Scientist: The target is a DUF1018 domain-containing protein from Flavobacteriales, possibly just one domain of it: MKHSAQLHKKLYSLYKEKGLTDDRRELVLNFTDGRTNNSSELSTNEIISFISLLAGEKPKKKSPELNVKKLFHLCHLYGWKKFDAEKNKNVVDTEHLNEWLIKYGKYHKQLNDHTQQEINKVTVQFEMVVNKLLKAI

The starting minibinder is: MSPEEEMEKVAKEFLERMEELEKLYKESTDPEEKGSLEGHMGFSYMLFFVQMRRIMKRMRAAQ

This is the structural model for those sequences.
Amino acid sequence: MKHSAQLHKKLYSLYKEKGLTDDRRELVLNFTDGRTNNSSELSTNEIISFISLLAGEKPKKKSPELNVKKLFHLCHLYGWKKFDAEKNKNVVDTEHLNEWLIKYGKYHKQLNDHTQQEINKVTVQFEMVVNKLLKAI
Amino acid sequence: MSPEEEMEKVAKEFLERMEELEKLYKESTDPEEKGSLEGHMGFSYMLFFVQMRRIMKRMRAAQ
């Protein structure tokens, strides 16, 4: 609740700075493709995106969602995991994964720079590595 | 700031944003990302229109 109030304060300050206060409902309605004209009905992620667009910030270079579930499962099997105290559980050690993707992965770039099709292909590539390890034990 | 200067600022911000979005759109190979970028471009056009309309309304009210 506190972070939502701070985001709304920033949003209303931005409307005033840009001279858009009287247009705010039209902008929210357009942003939501007709779902609502009321910024209080935006999710936290939506209000952050809306603020970014109104402020003229550079768009983020990130696909909406990558399915990395199998690749991360293989990382856990291979031992590329580390304890995350905030989540109180083991998470994938993305430093090792990114080193492997850059050096040996078919596309030689970091995880977040891959498309979904590229993720699918490097997942098959890494599966072969994991399977060889499992056979050698 | 004069209305002419304000319109130039708004147009510059719009053109710079569209240039960035078009670059990301051209570089993307993910249909879902392209759809999201198209939505952002559409909103940017609407924002530009609303800002210009607001400036023109203020100019008419001042006459």
């Amino acid at each position: 609740m506190k972070h939502s109030a701070q985001l709304h304060k920033k949003l209303y300050s931005l409307y005033k700075e840009k001279g858009l206060t009287d247009d705010r409902r039209e902008l929210v309605l357009n942003f939501t493709d007709g779902r609502t004209n009321n910024s209080s009905e935006l999710s936290t992620n939506e209000i952050i995106s809306f603020i970014s667009l109104l402020a003229g910030e550079k768009p983020k270079k990130k696909s909406p969602e990558l399915n990395v579930k199998k690749l991360f499962h293989l990382c856990h099997l291979y031992g590329w995991k580390k304890f995350d105290a905030e989540k109180n559980k083991n998470v994938v050690d993305t430093e090792h994964l990114n080193e492997w993707l850059i050096k040996y992965g078919k596309y030689h770039k970091q995880l977040n720079d891959h498309t979904q099709q590229e993720i699918n292909k490097v997942t098959v590539q890494f599966e072969m590595v994991v399977n060889k390890l499992l056979k050698a034990i | 700031m004069s209305p002419e200067e304000e319109m130039e600022k708004v147009a510059k911000e719009f053109l710079e944003r569209m240039e960035e979005l078009e670059k990301l759109y051209k570089e993307s190979t993910d249909p879902e990302e392209k759809g999201s970028l198209e939505g952002h471009m559409g909103f940017s056009y609407m924002l530009f229109f609303v800002q210009m309309r607001r400036i023109m309304k203020r100019m008419r009210a001042a006459q």

Colleague: Every structure and binding effect we discuss is computed, not measured.

Scientist: The first step mutates the binder's phenylalanine 14 to tyrosine and leucine 47 to aspartate. What happens?

Colleague: Predicted affinity decreases. Neither design docks convincingly, so contacts cannot explain it. The starting sequence remains our template, the best design so far.

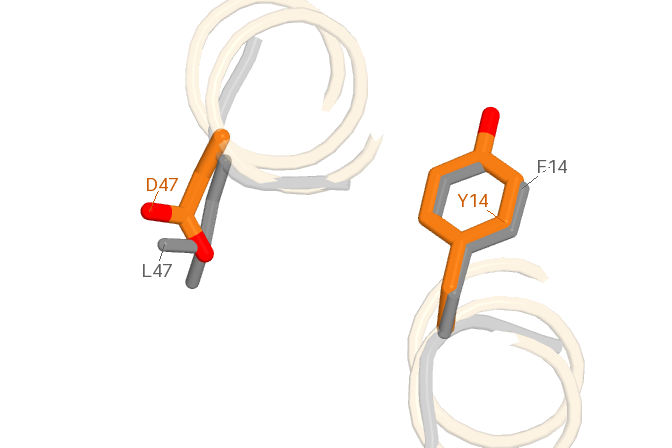
Phenylalanine 14 to tyrosine and leucine 47 to aspartate, with the old binder overlaid on the new pose, old side chains gray and new ones orange; target residues, blue elsewhere, are too distant to draw. The close-ups each come from a single predicted structure, whose polar contacts are dashed; the text counts only contacts that most of the models share.

Scientist: And glutamate 13 to glutamine with phenylalanine 43 to tyrosine?

Colleague: That pair is predicted to be damaging, again without a reliable pose to interpret.

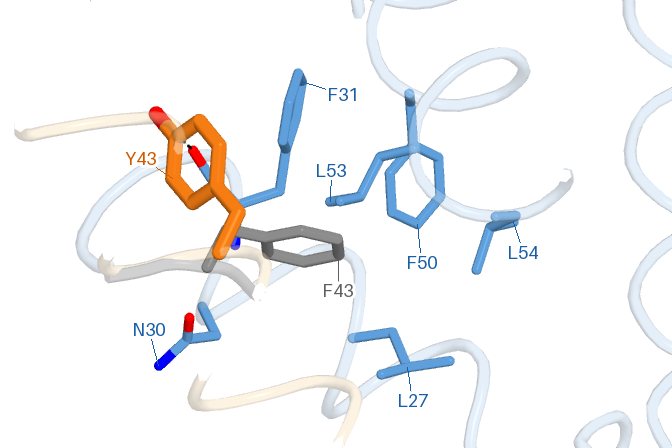
Phenylalanine 43 to tyrosine, with target residues including Phe31 and Phe50.

Scientist: What about glutamate 27 to phenylalanine, aspartate 30 to arginine and glutamine 51 to leucine?

Colleague: Predicted affinity hardly moves and the pose stays uncertain. The template is unchanged.

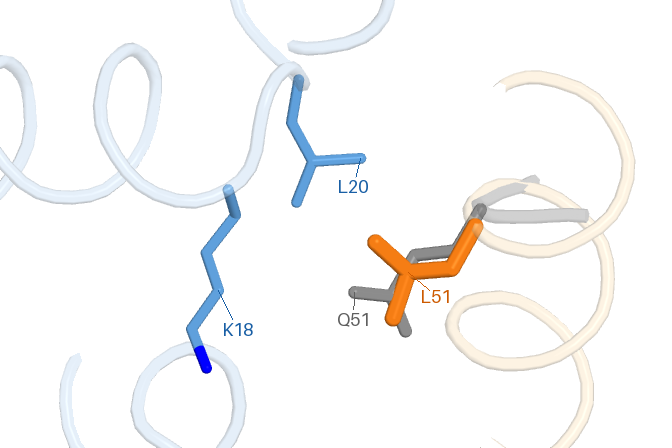
Glutamine 51 to leucine, with target Lys18 and Leu20.

Scientist: Arginine 17 to isoleucine, plus arginine 54 to lysine?

Colleague: Predicted affinity increases, and this becomes the template. A credible pose emerges: Ile17, on the binder's first helix, rests against the target's loop at Gly56 and Lys58, while Lys54, on the second helix, forms a salt bridge with target Asp23. Removing a positive charge beside that lysine-rich loop may help, though either mutation could be responsible.

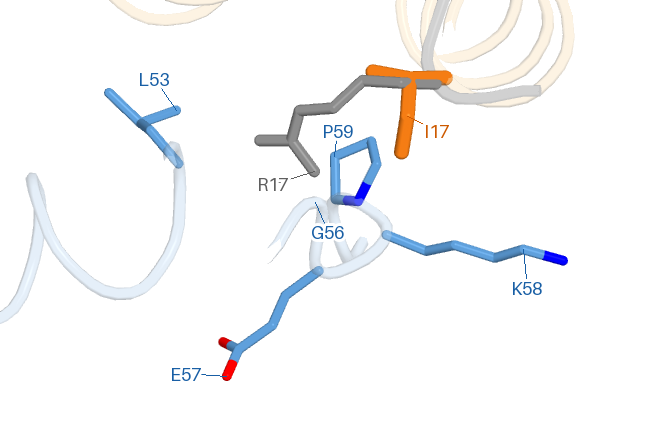
Arginine 17 to isoleucine, with target Leu53 and Gly56 through Pro59.

Scientist: From there, histidine 40 to leucine and lysine 54 to asparagine?

Colleague: Predicted affinity increases sharply, giving a new template. His40 lay against target Leu53, whereas Leu40 meets target Phe31, a natural nonpolar partner. Asn54 trades the salt bridge for hydrogen bonds to the target's Asp23 and Gly19 backbone. Its short amide may fit better, but the two mutations cannot be separated.

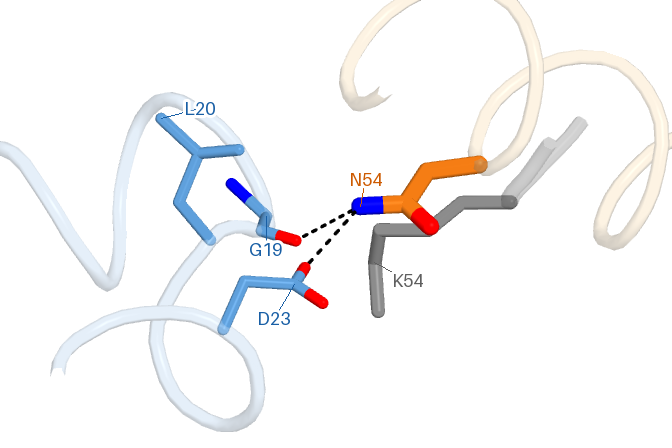
Lysine 54 to asparagine, with target Gly19, Leu20 and Asp23.

Scientist: Suppose we take glutamate 13 to arginine and glutamate 20 to arginine?

Colleague: Together they are predicted to be severely damaging. The arginines hydrogen-bond to the target backbone at Gly56 and Pro59, but Glu13's salt bridge to target Lys18 disappears. Two charge reversals near target lysines probably bring repulsion.

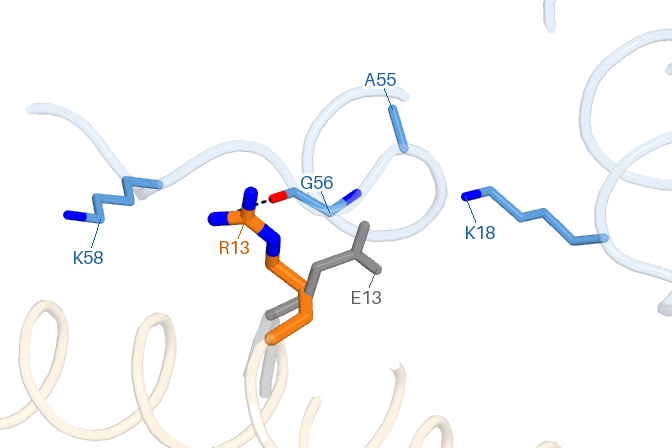
Glutamate 13 to arginine, with target Lys18, Ala55, Gly56 and Lys58.

Scientist: And glutamate 13 to lysine with phenylalanine 43 to glycine?

Colleague: This is predicted to be tolerated, though the template stays. The Lys18 salt bridge goes again, so it seems dispensable. Phe43 nestled among target Leu27, Asn30, Phe31, Phe50 and Leu53, while glycine only grazes Asn30 and Leu53. New contacts, including binder Glu27 pairing with target Lys61, might compensate.

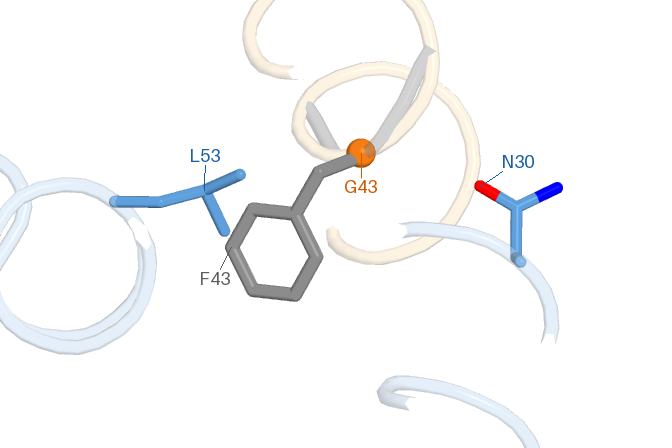
Glutamate 13 to lysine's companion mutation, phenylalanine 43 to glycine, with target Asn30 and Leu53 and the old binder overlaid on the new pose.

Scientist: How about phenylalanine 43 to tyrosine and methionine 46 to phenylalanine?

Colleague: Predicted affinity is about level, so neither is kept. Tyr43 retains target Phe31, Phe50 and Leu53, and Phe46 covers target Glu26, Leu27 and Asn30 as methionine did. The extra bulk apparently fits without helping.

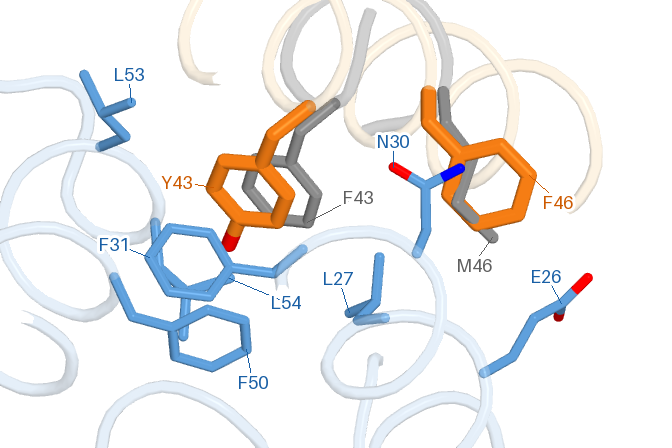
Phenylalanine 43 to tyrosine and methionine 46 to phenylalanine, with target residues including Glu26, Leu27, Phe31 and Phe50.

Scientist: Isoleucine 17 to methionine and glutamate 20 to methionine?

Colleague: Predicted affinity decreases steeply. Met17 keeps isoleucine's partners, target Leu53, Gly56 and Pro59, and Met20 adds target Lys58 to Pro59, so these contacts explain little. Losing a negative charge near the loop could matter, as could binder Leu40 leaving target Phe31.

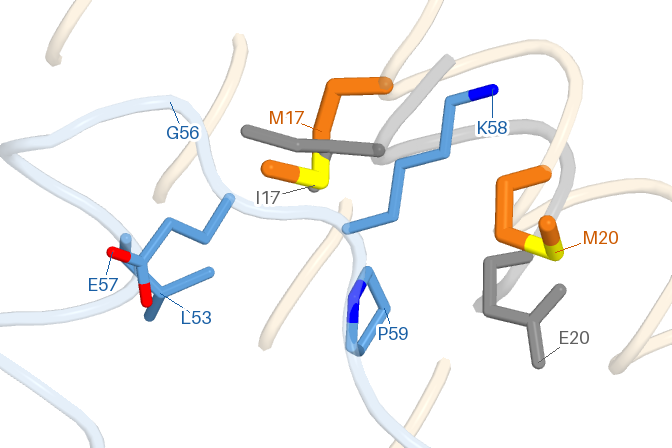
Isoleucine 17 to methionine and glutamate 20 to methionine, with target Leu53 and Gly56 through Pro59.

Scientist: What of leucine 21 to phenylalanine with phenylalanine 43 to histidine?

Colleague: The pair is predicted to be tolerated, leaving the template as it is. Phe21 leans on target Pro59, as leucine did. His43 packs less widely than phenylalanine but hydrogen-bonds to the target's Phe31 backbone, perhaps an even trade.

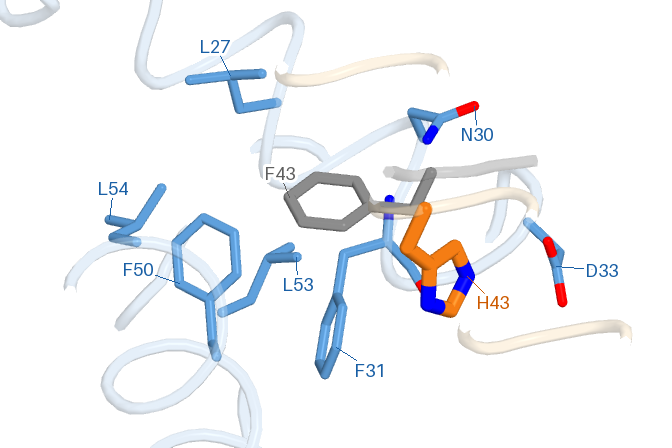
Phenylalanine 43 to histidine, with target residues including Phe31, Phe50 and Leu53.

Scientist: Next, aspartate 30 to tyrosine, phenylalanine 43 to methionine and serine 44 to proline?

Colleague: These are predicted to be highly damaging, and no reliable pose survives. Asp30, in the binder's loop, had no lasting contact, and Ser44 only brushed target Leu53. Since position 43 accepts varied residues, I suspect proline disrupts the second helix.

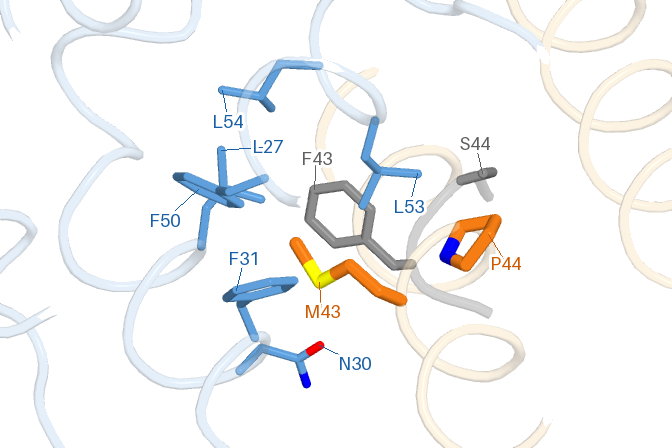
Phenylalanine 43 to methionine and serine 44 to proline, with target residues including Leu27, Phe31 and Leu53.

Scientist: And glutamate 16 to tyrosine, phenylalanine 43 to tyrosine and serine 44 to leucine?

Colleague: Predicted affinity decreases greatly, and the docking becomes uncertain. Tyr43 was tolerated earlier, which points toward the others. Leucine may crowd serine's spot beside target Leu53, or tyrosine may fit poorly where Glu16 touched target Lys58.

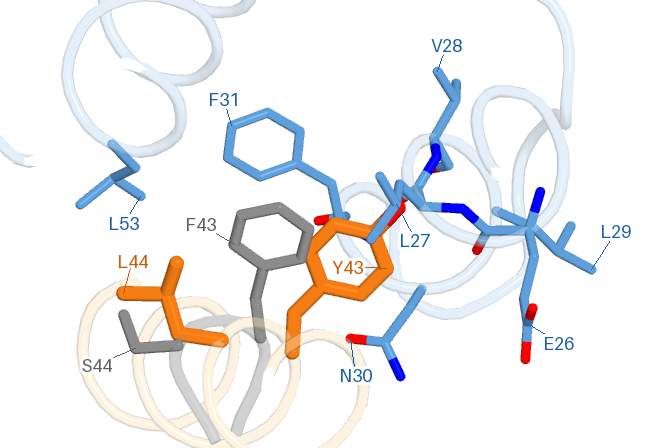
Phenylalanine 43 to tyrosine and serine 44 to leucine, overlaid on the earlier pose, with target Glu26 through Phe31 and Leu53.

Scientist: Glutamate 20 to arginine, leucine 21 to valine and glutamate 33 to arginine?

Colleague: A large decrease in affinity is predicted, with no dependable pose. Glu20 and Leu21 both rested on target Pro59, while Glu33 had no persistent partner. Added positive charge and a shorter side chain at 21 could each weaken the hold on that loop.

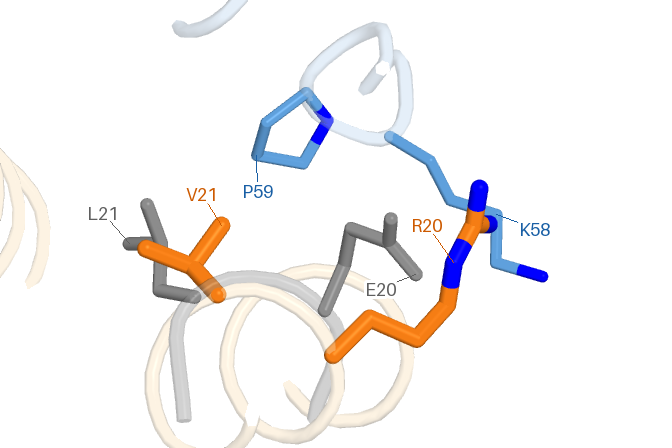
Glutamate 20 to arginine and leucine 21 to valine, overlaid on the earlier pose, with target Lys58 and Pro59.

Scientist: What about leucine 47 to aspartate with asparagine 54 to arginine?

Colleague: That is predicted to be very damaging, and the pose is no longer trustworthy. Leu47 sat against target Leu27 and Leu54, where burying a charge should be costly. Arginine may also be too long to reproduce Asn54's hydrogen bonds.

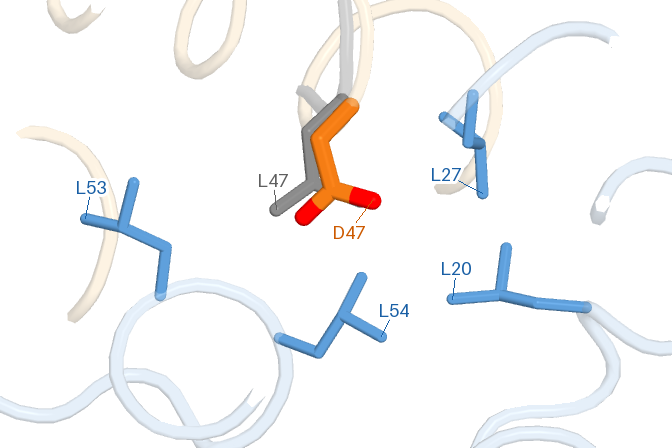
Leucine 47 to aspartate, overlaid on the earlier pose, with target Leu20, Leu27, Leu53 and Leu54.

Scientist: Leucine 24 to glutamine and serine 36 to arginine?

Colleague: This step is predicted to be advantageous and becomes the template. Leu24 only skimmed target Pro59, whereas Gln24 hydrogen-bonds to its backbone and lies against target Lys61, which also gains a salt bridge from binder Glu27. Arg36 merely brushes target Lys62, where serine had no stable contact, so glutamine seems the likelier contributor.

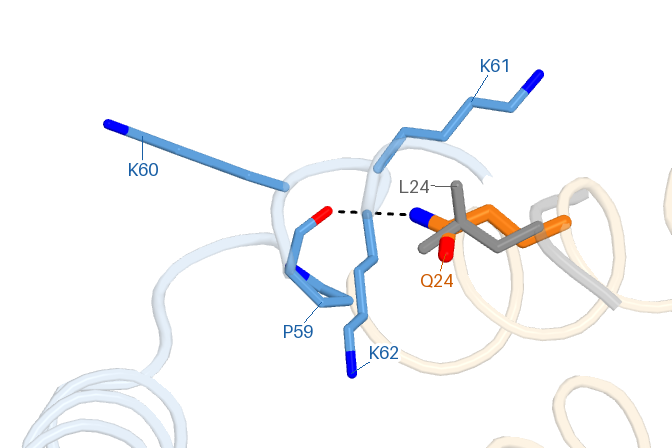
Leucine 24 to glutamine, with target Pro59 through Lys62.

Scientist: Then glutamate 16 to glycine, threonine 29 to serine and glutamate 38 to alanine?

Colleague: Predicted affinity increases, and all three enter the template. Contacts do not show why: Gly16 gives up most of glutamate's contact with target Lys58, and positions 29 and 38 hold no steady contact before or after.

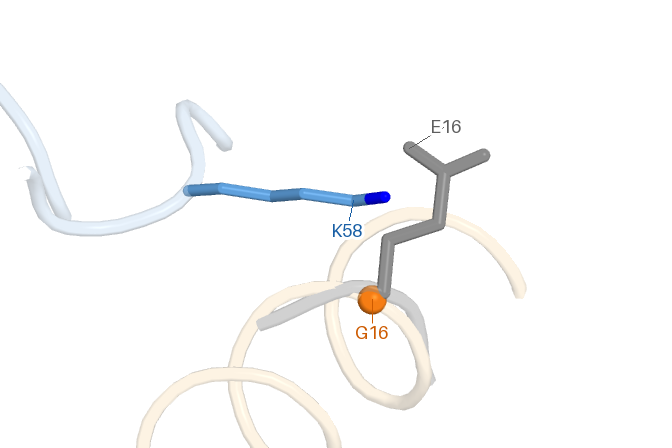
Glutamate 16 to glycine, with target Lys58.

Scientist: And going back, glycine 16 to glutamate and glutamine 24 to leucine?

Colleague: Predicted affinity decreases, so the template stands. Glu16 regains target Lys58, and Leu24 still touches target Lys61 but cannot hydrogen-bond to the Pro59 backbone. That supports a role for glutamine without isolating it.

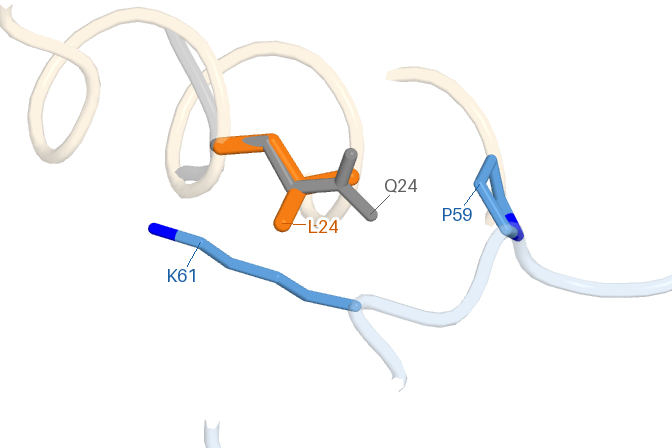
Glutamine 24 to leucine, with target Pro59 and Lys61 and the old binder overlaid on the new pose.

Scientist: Which design comes out best overall?

Colleague: The template carrying Gly16, Ile17, Gln24, Ser29, Arg36, Ala38, Leu40 and Asn54. It has a confidently modelled interface and far higher predicted affinity than the start: MSPEEEMEKVAKEFLGIMEELEKQYKESSDPEEKGRLAGLMGFSYMLFFVQMRNIMKRMRAAQ

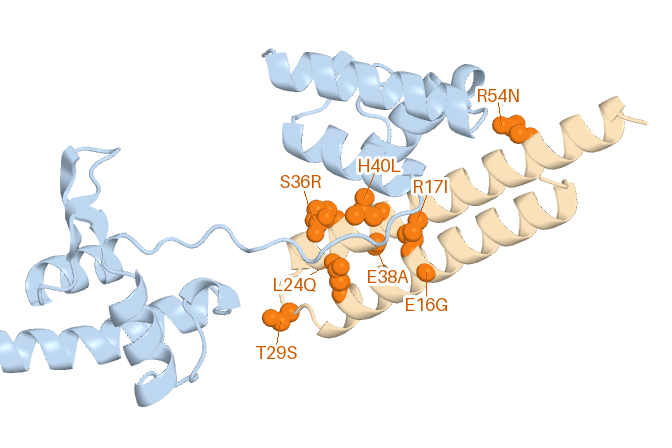
The final complex, target pale blue and binder pale orange, with side chains that differ from the start as orange spheres.

Scientist: So what does this target want from a binder?

Colleague: The predictions favor two complementary faces, though every step combines mutations, so individual roles are inferred. The binder's first helix follows the target's lysine-rich loop, with nonpolar Ile17 and Leu21 against Pro59, acidic Glu20 beside Lys58, and Gln24 hydrogen-bonding to the backbone.

Its second helix lays nonpolar Leu40, Phe43, Met46 and Leu47 over the target patch around Leu27, Phe31 and Leu54, with position 43 proving adaptable. At the polar edge, binder Arg53 pairs with target Asp23, and the small amide of Asn54 bonds to Asp23 and the Gly19 backbone.

The predictions argue against replacing Glu20, since every variant doing so fares far worse. They also disfavor combinations that add positive charge at several sites, bury a charge at 47, or put proline or a bulky residue at 44.